# Design review of a minibinder against a YopX domain protein

The binder covered a surface of exposed aromatic and aliphatic side chains, bordered by acidic loops, on a YopX protein domain-containing protein from Bacteroidota. All structures and binding outcomes described here were predicted by a model, not measured.

Target sequence: MEKFTVKIKKVDWIDKGNPEAEVLFEVNGIELWAFCHPCDFTEDEIADVCFNIVDEKIIESIFWDENKEKKKKIVPAKNYRCQYYCYGQLIGIHPVKIDCGRVVFDYGDWINDERAIGSFVYFVIARLDVSRIKTPTKH

Starting binder, 80 residues: MEVPKLSPSMSKSEAVKIMTDAVDEYIKENDFDKPGKILKSIRLQFIKWKFKKAKSLEQVQEVAKVFQEKADEFDKEAKQ

Backbone model:
Amino acid sequence: MEKFTVKIKKVDWIDKGNPEAEVLFEVNGIELWAFCHPCDFTEDEIADVCFNIVDEKIIESIFWDENKEKKKKIVPAKNYRCQYYCYGQLIGIHPVKIDCGRVVFDYGDWINDERAIGSFVYFVIARLDVSRIKTPTKH
Amino acid sequence: MEVPKLSPSMSKSEAVKIMTDAVDEYIKENDFDKPGKILKSIRLQFIKWKFKKAKSLEQVQEVAKVFQEKADEFDKEAKQ
């Protein structure tokens, strides 16, 4: 599980009762929006977090393709601020880790062929989720 | 490749087995010594993973449609 230290910039509540929110945060010099449930973040908080990739739409979440230009970047979708088009390099398979530059995403455990490591890939994050980590990260 | 057809009376677990076996067979037929082919293997392994995560026969059918579309795409590229 990849751990990140972020600064919470905004908490945009969807439903305080559940509690569900979309959260804007700064991580490694970029700003990202992510969905949070349960959310207890406050504005200006510094927090240790982890990310989860949600693939609600099968067609979009199955889309993995070639990254011919060998880019490492995270591009927000225009129609949903928690959705991202990601370009990166596969750097591990147990679990699947993709280095997208400012963020290394953990995307489950479904590749068994070590020859995949080093491939430059494109994939879609249908919804990025963020969660608070209570436990200190160990090396 | 023609993706297997599922019976409406089929259990979810039976459908998942049929589809994951079909993906494995297709990967073996296209397994690669060259970097340009490893991406197709990755995409098919992802599809196999989505079959395994399916919660209903309907979801298996949705993934099967995507598998057919990608197999058609890959087969077309192989003719070149």
């Amino acid at each position: 599980m990849e751990k990140f230290t972020v600064k919470i910039k905004k908490v945009d509540w969807i439903d305080k009762g559940n509690p569900e929110a979309e959260v804007l945060f700064e991580v490694n010099g970029i700003e990202l929006w992510a969905f949070c449930h349960p959310c207890d973040f406050t504005e200006d908080e510094i927090a240790d977090v982890c990310f989860n990739i949600v693939d609600e739409k099968i067609i979009e979440s199955i889309f993995w393709d070639e990254n011919k230009e060998k880019k490492k970047k995270i591009v927000p979708a225009k129609n949903y601020r928690c959705q991202y088009y990601c370009y990166g390099q596969l750097i591990g398979i147990h679990p699947v880790k993709i280095d997208c530059g400012r963020v290394v995403f953990d995307y489950g455990d479904w590749i068994n062929d070590e020859r995949a490591i080093g491939s430059f890939v494109y994939f879609v994050i249908a919804r990025l989720d963020v969660s608070r980590i209570k436990t200190p990260t160990k090396h | 490749m023609e993706v297997p057809k599922l019976s409406p009376s089929m259990s979810k677990s039976e459908a998942v087995k049929i589809m994951t076996d079909a993906v494995d067979e297709y990967i073996k037929e296209n397994d690669f010594d060259k970097p340009g082919k490893i991406l197709k293997s990755i995409r098919l392994q992802f599809i196999k993973w989505k079959f395994k995560k399916a919660k209903s026969l309907e979801q298996v059918q949705e993934v099967a449609k995507v598998f057919q579309e990608k197999a058609d795409e890959f087969d077309k590229e192989a003719k070149q």

The binder's second helix lay across target Trp64, Tyr107 and Trp110, while its third helix met target Ile58, Ile59 and Ile62. Each mutant was made from the current lead, initially this starting design, and compared with it. All mutations were in the binder.

1. Leu39Ala/Phe46Leu replaced a leucine lying against target Asp65 and Glu66 and a phenylalanine seated among target Ser61, Ile62, Trp64, Tyr107 and Trp110. The mutant scored below the current lead. Ala39 only grazed target Asp65, and Leu46 kept just target Trp110, suggesting that the smaller side chains left the surface underfilled.

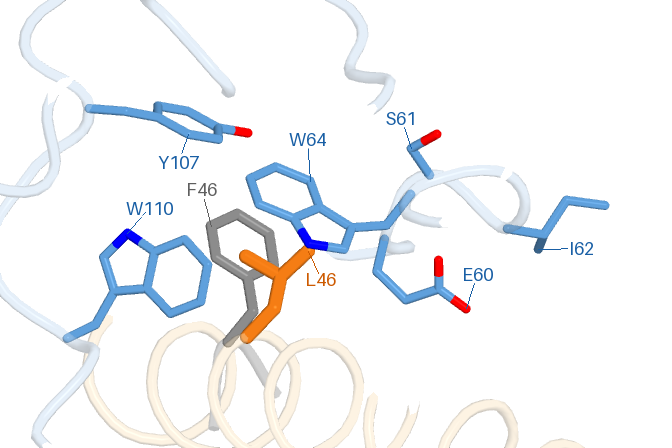
Phe46Leu near target Ile62, Trp64, Tyr107 and Trp110, with the old side chain gray, the new one orange and target residues blue. Throughout, dashed lines are the polar contacts of just the one model drawn; the text counts only contacts that most of the models share.

2. Phe46Pro alone removed the same ring from the target's aromatic patch. It was computed to be strongly unfavorable, and no reliable binding arrangement emerged. Proline probably both sacrificed the ring's packing and distorted the second helix.

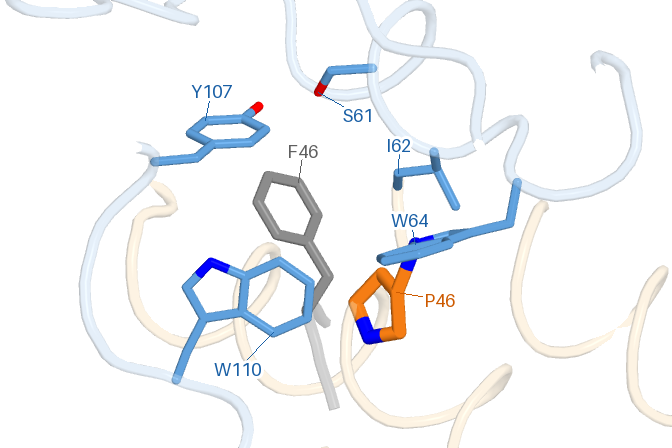
Phe46Pro with target Ile62, Trp64, Tyr107 and Trp110.

3. Leu39Ser/Phe46Leu again changed the residues facing the target's acidic loop and aromatic patch. It scored below the current lead. Ser39 brushed target Trp64, Leu46 met target Ile62, Phe63 and Trp110, and binder Arg43 lost its hydrogen bond to the target Trp64 backbone. Either substitution could have been responsible.

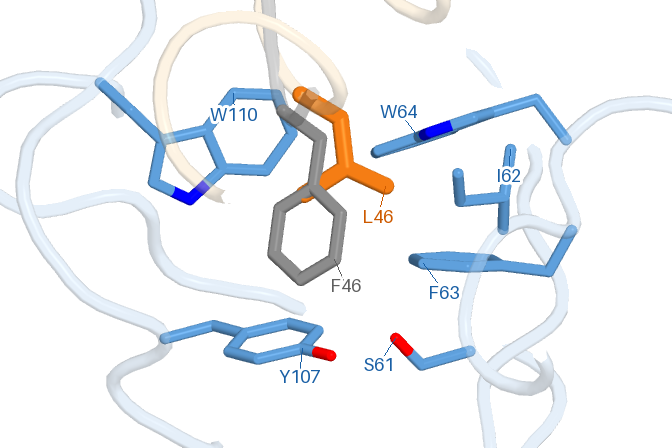
Phe46Leu beside target Ile62, Phe63 and Trp110.

4. Glu62Gln/Lys70Ala altered the third helix, where the glutamate had no lasting contact and the lysine skimmed target Phe63. The result was about level with the current lead, which was retained. Gln62 reached target Ile59, Ala70 made no steady contact, and binder Arg43 lost its hydrogen bond. Small gains and losses may have cancelled.

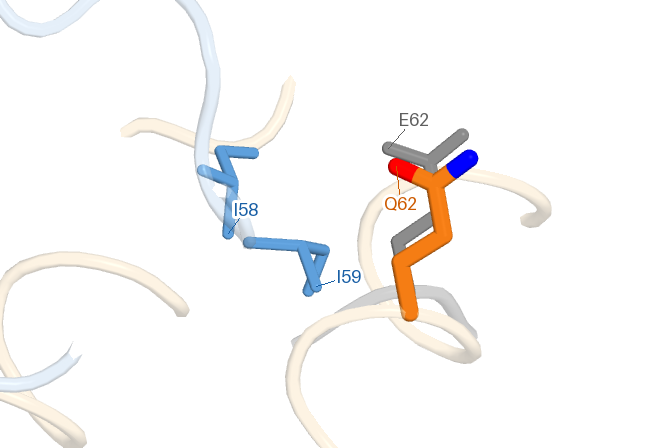
Glu62Gln with target Ile58 and Ile59.

5. Leu39Arg/Arg43Met/Phe46Met changed the leucine beside target Asp65 and Glu66, the arginine bonded to the target Trp64 backbone, and the central ring. The combination was computed to be unfavorable. Arg39 hardly reached target Glu66, Met43 touched target Trp64 without a hydrogen bond, and Met46 kept the ring's partners except target Ile62. Flexible replacements may have fitted less closely.

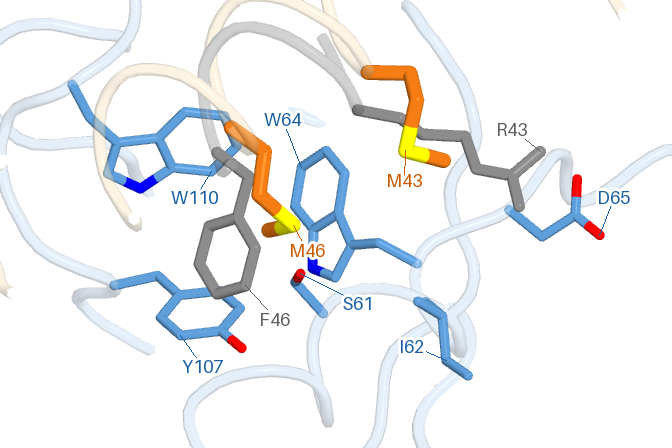
Phe46Met and Arg43Met near target Trp64, Tyr107 and Trp110.

6. Leu39Gln/Lys50Pro replaced that same leucine and a lysine that formed a salt bridge with target Asp55 and a hydrogen bond with target Ser61. This mutant scored far below the current lead and could not be placed confidently. Proline, which lacks the backbone hydrogen a helix needs, was the likelier cause.

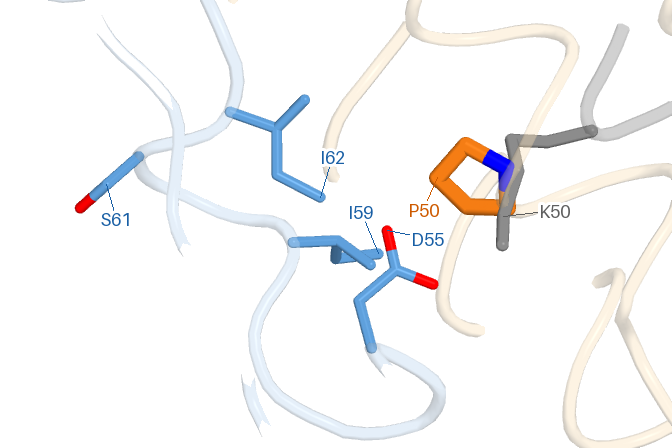
Lys50Pro with target Asp55 and Ser61.

7. Leu39Gln/Arg43Gln exchanged the leucine against target Asp65 and Glu66 and the arginine on target Trp64. It scored above the current lead and replaced it. Gln39 stayed against target Glu66 and hydrogen-bonded to the target Phe120 backbone, while Gln43 lay against target Trp64 and Asp65. Neutral amides plausibly suited this polar edge, although their separate contributions were unresolved.

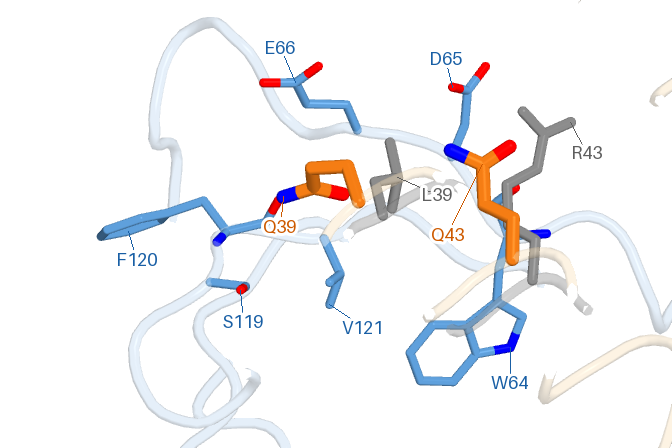
Leu39Gln and Arg43Gln with target Trp64, Asp65, Glu66 and Phe120.

8. Phe46Ile/Lys53Tyr changed the ring on the aromatic patch and a lysine then paired with target Asp55. The pair was computed to be strongly unfavorable, yielding no dependable complex. Loss of the ring, the salt bridge or both could explain this.

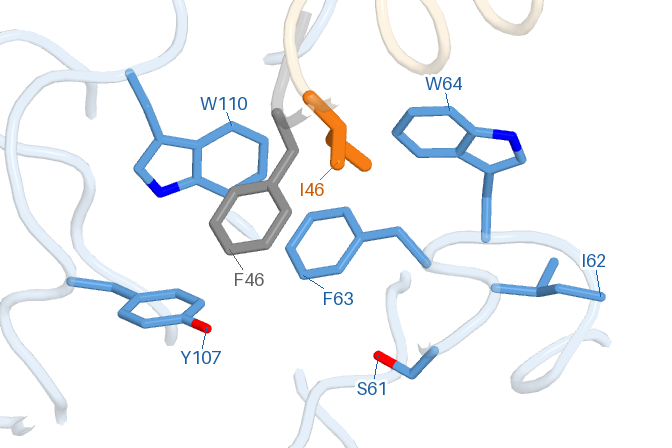
Phe46Ile among target Ile62, Trp64, Tyr107 and Trp110.

9. Lys50His replaced a lysine that paired with target Asp55 and rested on target Ile62. The mutation was computed to be favorable and was carried forward. His50 hydrogen-bonded to target Asp55 and packed against it and Ile58, while binder Gln39 switched its hydrogen bonding to the backbone of target Trp64 and Asp65. The compact ring may have fitted well enough to outweigh the lost salt bridges, including that of binder Lys53.

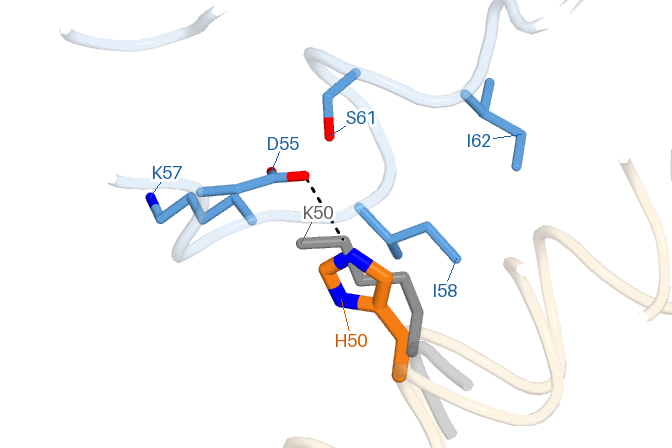
Lys50His with target Asp55, Ile58 and Ile62.

10. Pro35Glu/Ile47Phe/Val63Trp altered a loop proline grazing target Arg115, an isoleucine on target Ile58 and Ile62, and a valine on target Ile58. It scored below the current lead. Glu35 and Trp63 kept their predecessors' partners, but Phe47 had no steady contact and binder Gln39 lost its hydrogen bonds. The larger rings may have shifted the binder's seating.

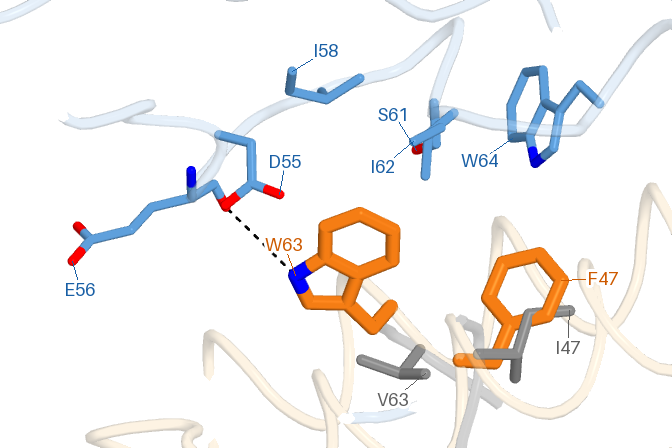
Val63Trp and Ile47Phe near target Ile58 and Ile62.

11. Trp49Asn/Glu62Leu replaced a tryptophan spread over target Tyr107, Gly108 and Trp110, and a glutamate with no regular partner. The mutant was computed to be unfavorable. Asn49 retained only target Trp110, while Leu62 reached target Ile59. That addition apparently could not offset losing the broad indole surface.

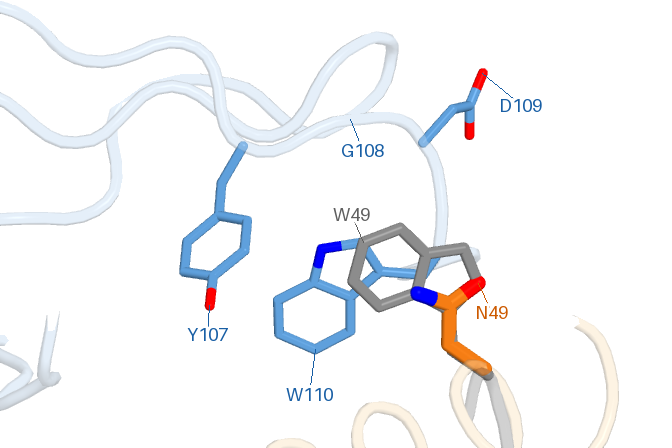
Trp49Asn with target Tyr107, Gly108 and Trp110.

12. Phe46Val/Val66Phe swapped the central ring with a valine that touched target Ile58, Ile59 and Ile62. It scored far below the current lead, with no trustworthy placement. A gap at binder position 46 and crowding at 66 were both plausible.

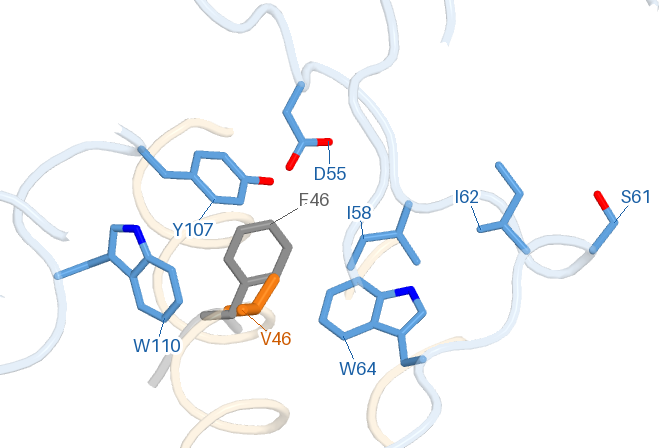
Phe46Val near target Ile62, Trp64, Tyr107 and Trp110.

13. Phe46Ile/Lys70Arg changed that ring and a lysine in light contact with target Ile62 and Asp65. The combination was computed to be strongly unfavorable. Ile46 met target Phe63, Tyr107 and Trp110 but lost Ile58, Ile62 and Trp64, while Arg70 reached target Trp64. Branched isoleucine probably substituted poorly for a flat ring, though its effect was not isolated.

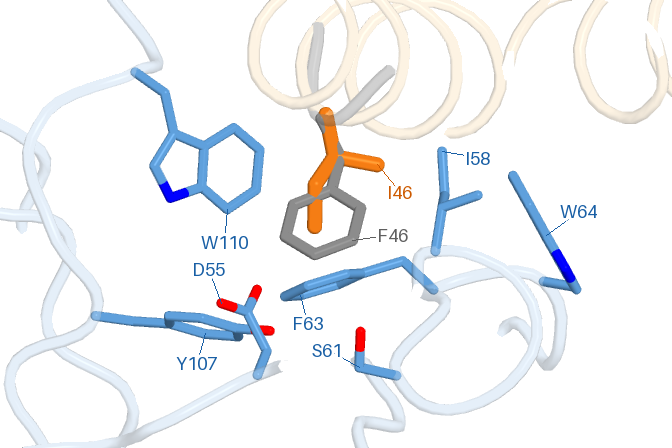
Phe46Ile with target Phe63, Trp64, Tyr107 and Trp110.

14. Asp33Pro/Gln39Asp/Ile47Asp changed a loop residue whose backbone bonded to target Arg115, the glutamine bonded to target Trp64 and Asp65, and the isoleucine on target Ile58 and Ile62. It scored far below the current lead. Pro33 preserved its bond, but Asp39 sat near target Asp65 and Asp47 scarcely reached target Ile58. Charge repulsion and lost hydrophobic packing were likely contributors.

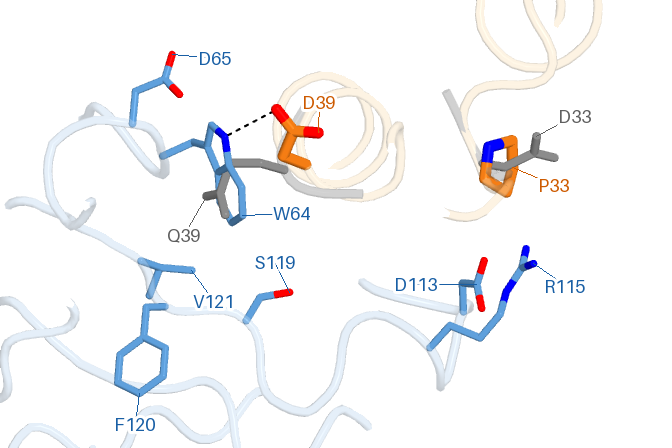
Gln39Asp and Asp33Pro with target Trp64, Asp65 and Arg115.

15. Ser41Tyr/Glu62Leu/Glu73Lys replaced residues that all lacked steady target contacts. The mutant scored above the current lead and succeeded it. Tyr41 lay against target Ile111 and Asp113, Leu62 met target Ile59, and Lys73 formed a salt bridge with target Asp65. Binder Gln39 returned to the target Phe120 backbone, and binder Lys53 to target Asp55. Widening the interface around an intact center probably helped.

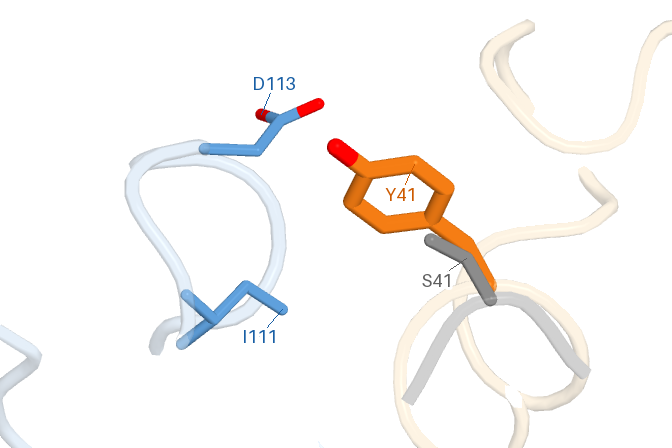
Ser41Tyr with target Ile111 and Asp113.

16. Tyr41Leu changed only the tyrosine on target Ile111 and Asp113. It was computed to be unfavorable. Leu41 kept target Asp113 but lost Ile111, suggesting that the tyrosine's reach contributed to the preceding gain.

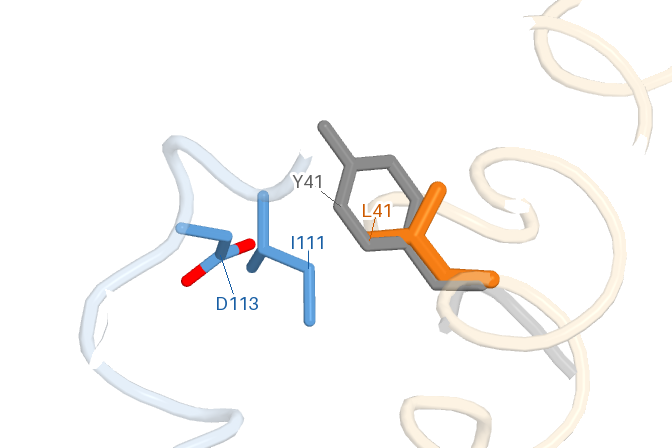
Tyr41Leu with target Ile111 and Asp113.

17. Lys73Phe replaced the lysine paired with target Asp65. It scored about the same as the current lead and was not adopted. Phe73 found no steady partner, so the salt bridge apparently added little, as is common for exposed ion pairs.

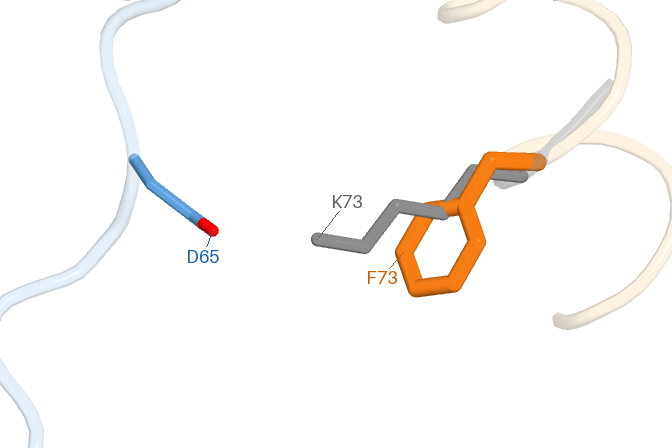
Lys73Phe near target Asp65.

18. Ser7Asp changed a loop residue with no persistent target contact. It was computed to be roughly neutral, and the current lead stood. Asp7 likewise stayed off the target, presumably too distant to matter.

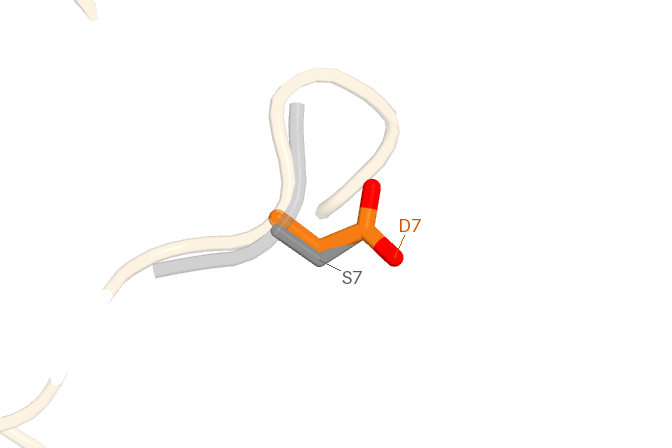
Ser7Asp, with no target residue close enough to draw.

19. Trp49Asn/Glu69Ala replaced the tryptophan covering target Tyr107, Gly108 and Trp110, and a glutamate grazing target Phe63. It scored below the current lead. Asn49 again kept only target Trp110, while Ala69 still grazed target Phe63. Together with mutant 11, this pointed to the missing indole as the probable cost.

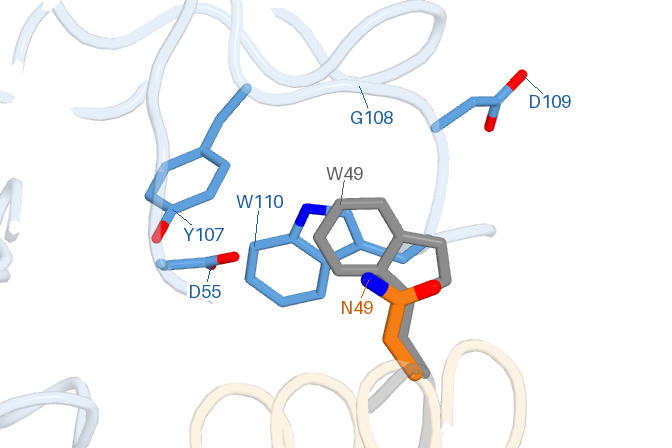
Trp49Asn beside target Tyr107, Gly108 and Trp110.

The best design was mutant 15, carrying Leu39Gln/Ser41Tyr/Arg43Gln/Lys50His/Glu62Leu/Glu73Lys. It scored far above the starting design, and its interface was predicted with confidence.

Final sequence: MEVPKLSPSMSKSEAVKIMTDAVDEYIKENDFDKPGKIQKYIQLQFIKWHFKKAKSLEQVQLVAKVFQEKADKFDKEAKQ

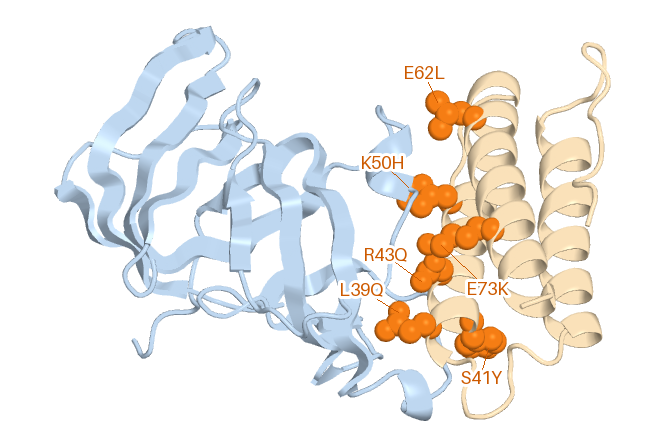
The final complex, with the target pale blue, the binder pale orange and side chains differing from the start as orange spheres.

The predictions favored a binder whose second helix presented aromatic rings: Phe46 against target Ile62, Trp64, Tyr107 and Trp110, Trp49 across target Tyr107, Gly108 and Trp110, and Tyr41 against target Ile111 and Asp113. Every mutant lacking Phe46 or Trp49 scored lower, although most carried other mutations too. Binder Ile38 and Ile42 extended the packing, but were never varied.

At the acidic borders, the predictions favored polar side chains that need not be positive: His50 at target Asp55, and Gln39 with Gln43 along target Trp64 to Glu66. On the third helix, aliphatic Leu62, Val63 and Val66 covered target Ile59 and Ile62, though Leu62 had no separately demonstrated benefit and Lys73 appeared dispensable. The computed results argued against proline within the second helix and against smaller replacements for its rings. More tentatively, because the mutations came in combination, they argued against aspartate at binder positions 39 and 47 and bulky aromatics at 47, 63 and 66.